# Editing a nanobody against an NTF2 family protein

Target sequence: MQSDDALHRLGAVDREMIEHRLRTIFERRAEGDIPGMLEYAAEDILYSTRGNWTLYPFVQTVRGKEAVRKILATVDVMYENFGSNIHELVIDGDRAALHRTSHLRNRGTGERIAIDVCDFARFRDGLIVEFAEYPDSAALMR

Starting nanobody: QVQLVESGGGLVQAEGSLRLSCLVSGDVSDVVIMGWYRQAPGKQREFVARIYEDGNTNYADSVRGRFTISKDNSKKTLYLQMGSLQPEDTAVYYCRLRGDKDYWGQGTQVTVSS

In silico complex, binder last:
């Protein structure tokens, strides 16, 4: 029996699951389904938004699903989110990196905004335990 | 007022192809994204494909590589080219436009026989 073949097949299944769940999260974001996005988050998820904290007021790190829900809900008060177009997704073991364009509308002004974002995620037992996003802070200042 | 009319559904054998059309009438200047959704019996409506005003596209994993969304602004028509159809693609397919308002078509049935 070829153990390398078995490990390769198991790795491919894990990669497909990770890609599916990540794409599903952004599909659910586009639908305004915050509870559905959090279905794949661990209870102790570490979530961060990174960038220039002097220019971008949402730079923060929080722990737990409820804290993440509050952040996402706060963003939805200011912006309507139409989801993201994922340009590149790299998966290595339990980690993933993404480059995506997030499509938003400022609810106050009606302005349509497209923001490039890079993300890193780590999975454990099919759930996201770490998620860090790096948005283009300058796009939000325009 | 905006109206969306889907067409192009029908019965097709597995591995076959269909092209769905969605004819849009009315003022849609507020629309940010256009898309296709589907609903199989006993299931919730699910995302299939979307296209943004800048031309970027997204697809559900189950259809990626098999379906292509496109639009023709001069004809006010949104398209879904469906290839390599499988029985699990059987559903009512809906056209959707999103902007300040959310517009849905009445749906067109696609049935894929094994």

The target is a nuclear transport factor 2 family protein, or one domain of it, from an unclassified Rhodoblastus. The site spans a helical face with Arg23, Glu27 and Glu31, and strands bearing Phe82, Asn85, His103, Arg105 and Arg112.

All structures and binding effects here are computed, and none is measured. Each variant is compared with the parent sequence, the best design so far. Numbering is sequential along each chain and follows no antibody scheme.

## 1. Aspartate 100 to tyrosine

The nanobody's Asp100, in CDR3, forms a salt bridge with target Arg105. With tyrosine there, predicted affinity falls. No reliable pose emerges, but losing the negative charge beside an arginine is a plausible cause.

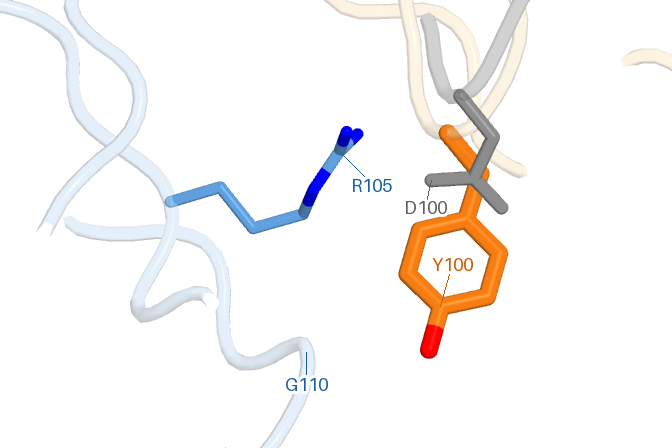
Aspartate 100 to tyrosine near target Arg105 and Gly110, with the old side chain gray, the new one orange and target residues blue. These views use one predicted model apiece and draw its polar contacts as dashes; the discussion ignores those that don't recur across predictions.

## 2. Arginine 98 to histidine

Arg98 in CDR3 hydrogen-bonds to the backbone of target Ala30 and lies against target Phe82. The variant ranks worse, and its placement is uncertain. Histidine is probably too short to serve both partners.

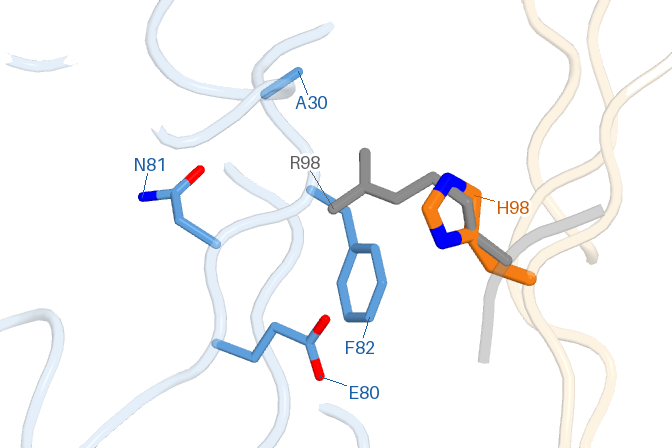
Arginine 98 to histidine, overlaid on the parent pose, with target Ala30, Glu80, Asn81 and Phe82.

## 3. Aspartate 100 to glutamate

This edit lengthens the acid that pairs with target Arg105 by one carbon. Predicted affinity rises, and the variant becomes the parent sequence.

Glu100 rests against Arg105 without a salt bridge. Nanobody Asp30 loses its backbone hydrogen bond to that arginine, and nanobody Arg64 leaves target Arg23. Parting those like charges may help, but the contacts do not clearly explain the gain.

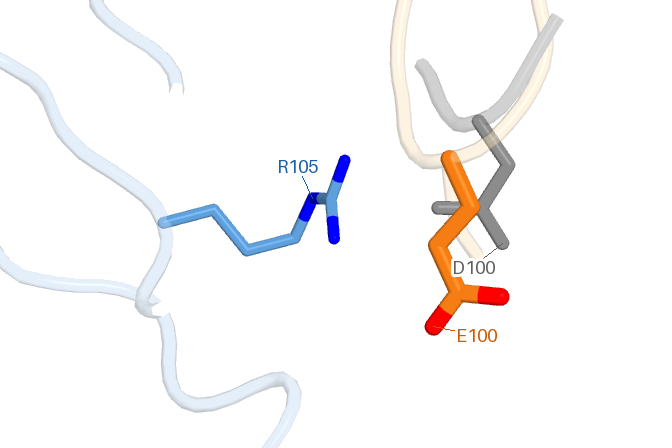
Aspartate 100 to glutamate beside target Arg105.

## 4. Arginine 50 to serine, arginine 98 to glutamate

Arg50 in CDR2 pairs with target Glu31. In the current parent, Arg98 bonds to the target backbone at Ala30 and Asn81, forms a salt bridge with Glu80 and touches Phe82.

The variant is expected to be a much weaker binder and has no dependable pose. Both edits remove positive charge facing target acids, and Glu98 may repel Glu80, though their shares cannot be separated.

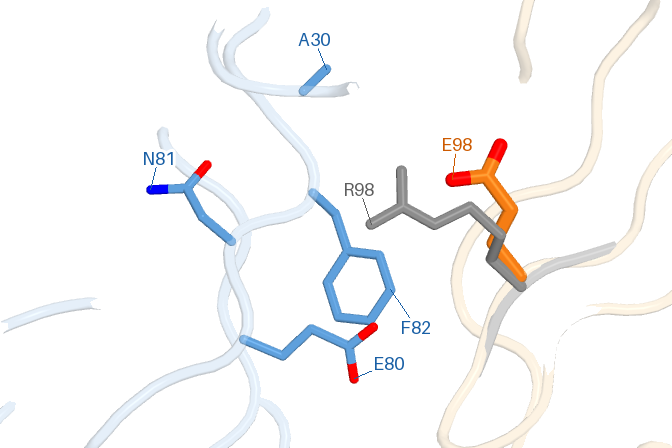
Arginine 98 to glutamate, overlaid on the parent pose, with target Ala30, Glu80, Asn81 and Phe82.

## 5. Tyrosine 52 to phenylalanine

Tyr52 in CDR2 sits against target Phe82, Asn85 and His103 and hydrogen-bonds to the Phe82 backbone. Removing its hydroxyl is predicted to be harmful. The pose is unresolved, but the ring alone seems unable to make up for that bond.

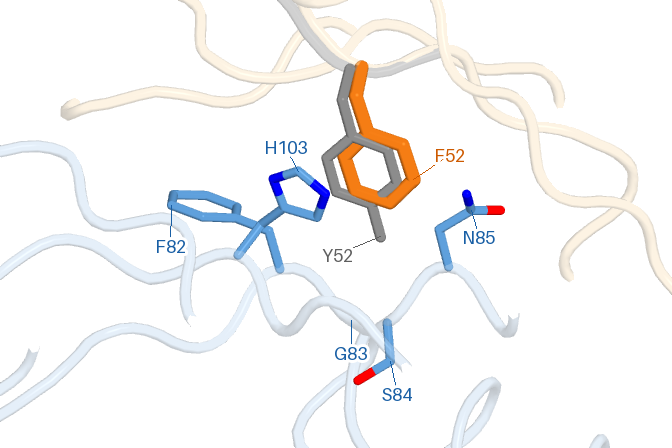
Tyrosine 52 to phenylalanine among target residues Phe82 to Asn85 and His103.

## 6. Tyrosine 52 to leucine

Leucine puts a branched hydrocarbon in place of the ring that meets target Phe82 and His103. This variant ranks far worse and cannot be placed with confidence. The larger drop than with phenylalanine suggests that aromatic packing matters alongside the hydroxyl.

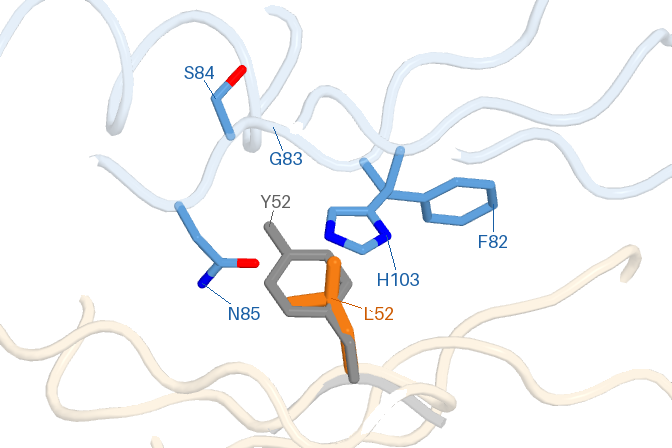
Tyrosine 52 to leucine, overlaid on the parent pose, with target Phe82 to Asn85 and His103.

## 7. Aspartate 54 to glycine, glutamate 100 to aspartate

Asp54 in CDR2 only grazes target His103, while Glu100 leans on target Arg105. Predicted affinity falls sharply, with no trustworthy pose. Restoring Asp100 undoes the earlier gain, and glycine may add to the cost by loosening CDR2.

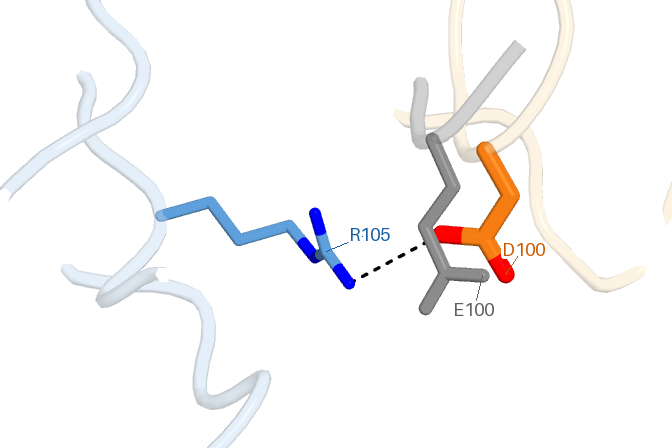
Glutamate 100 to aspartate beside target Arg105.

## 8. Tyrosine 52 to phenylalanine, aspartate 54 to glycine

These edits remove the hydroxyl bonded to the target's Phe82 backbone and the side chain brushing its His103. The variant is predicted to bind far more weakly, and its pose is uncertain. Phe52 alone costs less, which implicates Gly54. Since Asp54 makes so little contact, its role may be to shape the loop.

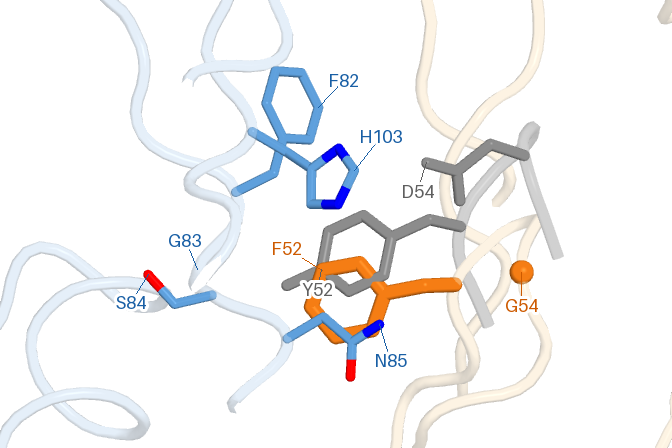
Tyrosine 52 to phenylalanine and aspartate 54 to glycine, with target Phe82 to Asn85 and His103.

## 9. Valine 32 to isoleucine, asparagine 58 to aspartate

Val32 in CDR1 touches target Phe82 and Arg112. Asn58 in CDR2 hydrogen-bonds to the target's Ser84 backbone and to Asn85, against which it also rests. The pair is predicted to be harmless but no improvement, so the parent stays.

Ile32 additionally reaches target Arg105, while Asp58 loses the hydrogen bonds and hardly meets the strand. Nanobody Tyr52 stops packing against Phe82, and nanobody Gly99 loses its backbone bond to Arg105. Gains and losses may cancel.

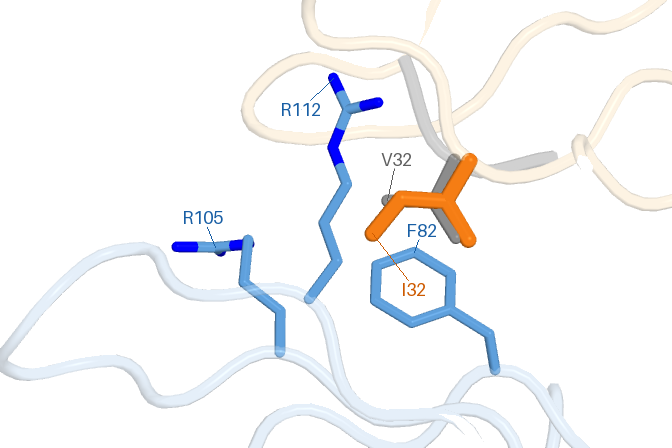
Valine 32 to isoleucine with target Phe82, Arg105 and Arg112.

## 10. Isoleucine 33 to phenylalanine

Ile33 in CDR1 lies against target Phe82. Predicted affinity is essentially unchanged, and the edit is not kept.

Phe33 retains that contact, so the position seems to tolerate bulk. Nanobody Asp30 gains salt bridges to target Arg105 and Arg112, and Val31 replaces Ser29 in bonding to the latter. Nanobody Arg98 loses its bonds to the target backbone, perhaps offsetting this.

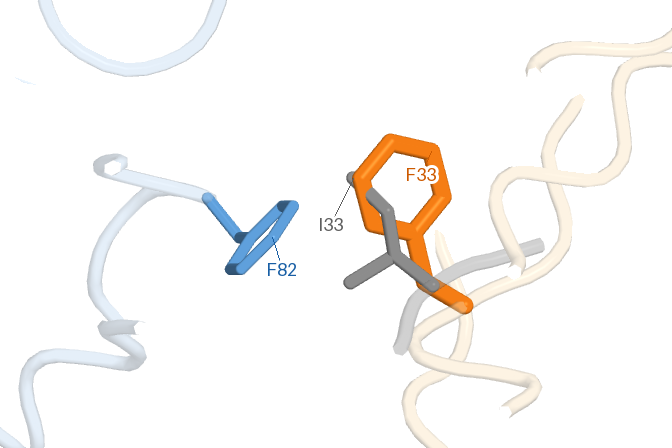
Isoleucine 33 to phenylalanine beside target Phe82.

## 11. Tyrosine 52 to threonine

Threonine keeps a hydroxyl but drops the ring that touches target Phe82, Asn85 and His103. A much weaker binder is expected, and no firm pose is found. The short side chain probably can neither fill the space nor reach the Phe82 backbone.

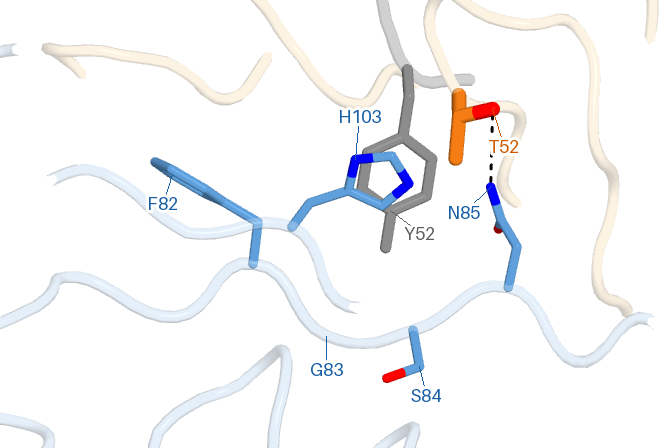
Tyrosine 52 to threonine among target residues Phe82 to Asn85 and His103.

## 12. Arginine 98 to histidine

This edit returns in the Glu100 parent, where Arg98 engages target Ala30, Glu80, Asn81 and Phe82. Again it ranks worse, without a reliable pose. Shorter and mostly neutral, histidine likely gives up both the reach and the salt bridge.

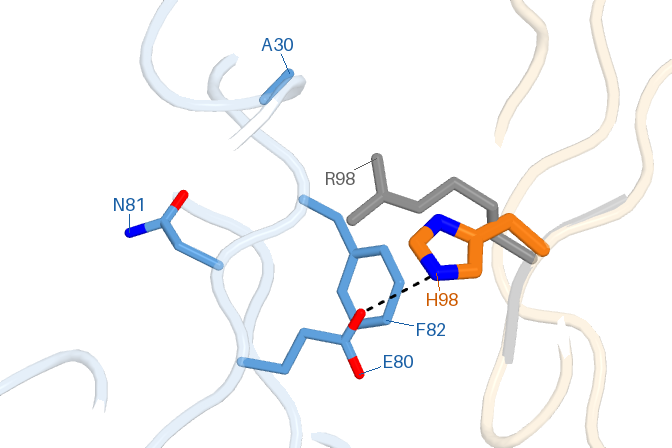
Arginine 98 to histidine with target Ala30, Glu80, Asn81 and Phe82.

## 13. Asparagine 56 to phenylalanine

Asn56 in CDR2 rests against target Asn85. The edit is predicted to be harmful. The new contacts are uncertain, but a large nonpolar ring may fit poorly on this polar patch.

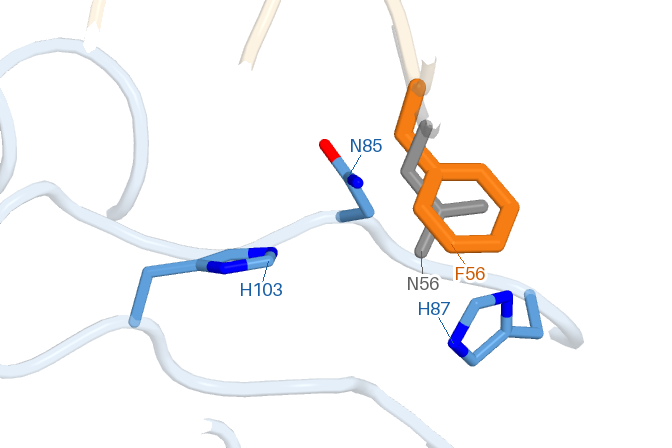
Asparagine 56 to phenylalanine near target Asn85, His87 and His103.

## 14. Arginine 96 to phenylalanine

Arg96 in CDR3 forms a salt bridge with target Glu31. Predicted affinity falls steeply, and the pose is unresolved. Phenylalanine presumably leaves the acid facing a ring that cannot balance its charge.

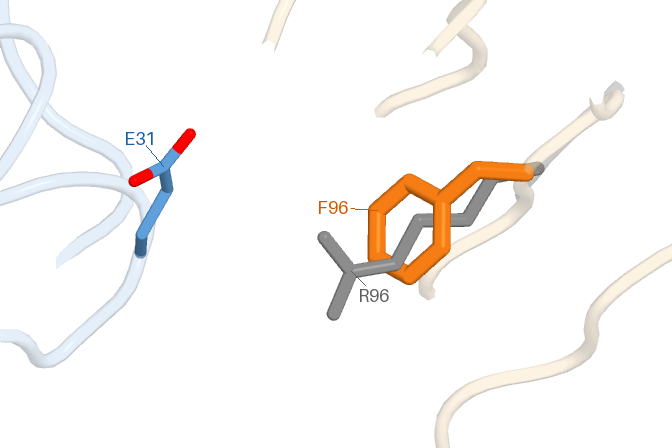
Arginine 96 to phenylalanine beside target Glu31.

## 15. Asparagine 56 to glutamine

Glutamine lengthens the amide that touches target Asn85. The variant is predicted to bind more weakly and lacks a dependable pose. Since polar and nonpolar replacements both lose ground, size or loop geometry may be the constraint.

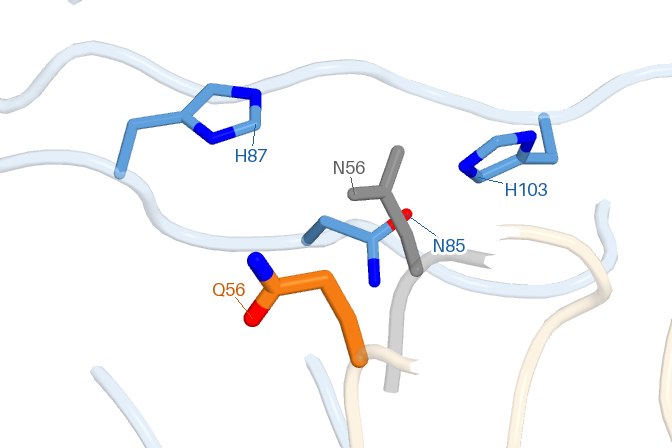
Asparagine 56 to glutamine near target Asn85, His87 and His103.

## 16. Glutamate 53 to aspartate

Glu53 in CDR2 forms a salt bridge with target Arg112. Shortening it is predicted to be helpful, and this variant becomes the parent sequence.

Asp53 keeps the bridge and also packs against Arg112, although nanobody Ser29 loses its backbone bond to that residue. The shorter acid may hold the charge pair more snugly.

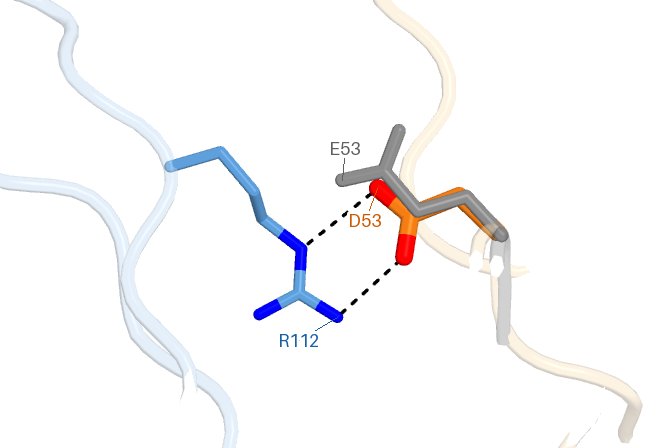
Glutamate 53 to aspartate beside target Arg112.

## 17. Isoleucine 33 to valine, asparagine 58 to tyrosine

Ile33 touches target Phe82, and Asn58 bonds to the target strand at Ser84 and Asn85. Together the edits rank better, and both are kept.

Val33 still meets Phe82. Tyr58 lies across target Asn85 and Ile86 and hydrogen-bonds to target Arg23, while nanobody Arg50 takes over the bond to the Ser84 backbone. Nanobody Tyr37 and Arg50 let go of target Glu31, and nanobody Asp61 approaches the like-charged target Glu19. Tyrosine's reach from strand to helix could explain the gain, but neither edit is tested alone.

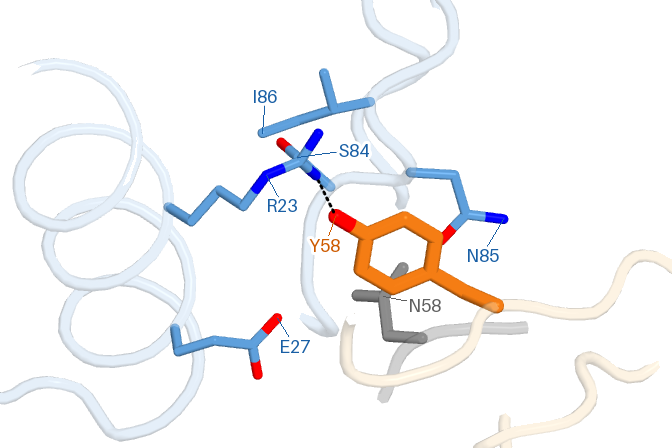
Asparagine 58 to tyrosine with target Arg23, Glu27, Ser84, Asn85 and Ile86.

## The resulting design

The best design overall carries Val33, Asp53, Tyr58 and Glu100. It ranks far better than the start, and its interface is predicted with confidence.

Final nanobody: QVQLVESGGGLVQAEGSLRLSCLVSGDVSDVVVMGWYRQAPGKQREFVARIYDDGNTYYADSVRGRFTISKDNSKKTLYLQMGSLQPEDTAVYYCRLRGEKDYWGQGTQVTVSS

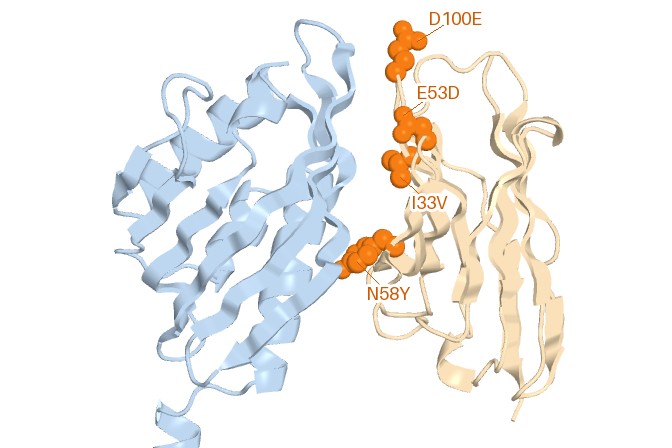
The final complex, with the target pale blue, the nanobody pale orange and side chains that differ from the start as orange spheres.

## What the predictions favor

Target Phe82 is the hub, surrounded by nanobody Val32, Val33, Tyr52 and Arg98. Position 52 needs both the ring and the hydroxyl of tyrosine, whereas 33 appears to accept hydrophobic side chains of several sizes. Tyrosine at 58, introduced with Val33, links the target's strand to its helix.

The predictions also favor matched charges. Nanobody arginines at 50, 96 and 98 meet target Glu27, Glu31 and Glu80, respectively, and aspartate at 53 meets target Arg112. Glutamate is preferred at 100, though it makes no clear contact in the final model.

They argue against replacing those arginines or Tyr52, enlarging Asn56, putting tyrosine at 100, or introducing glycine at 54.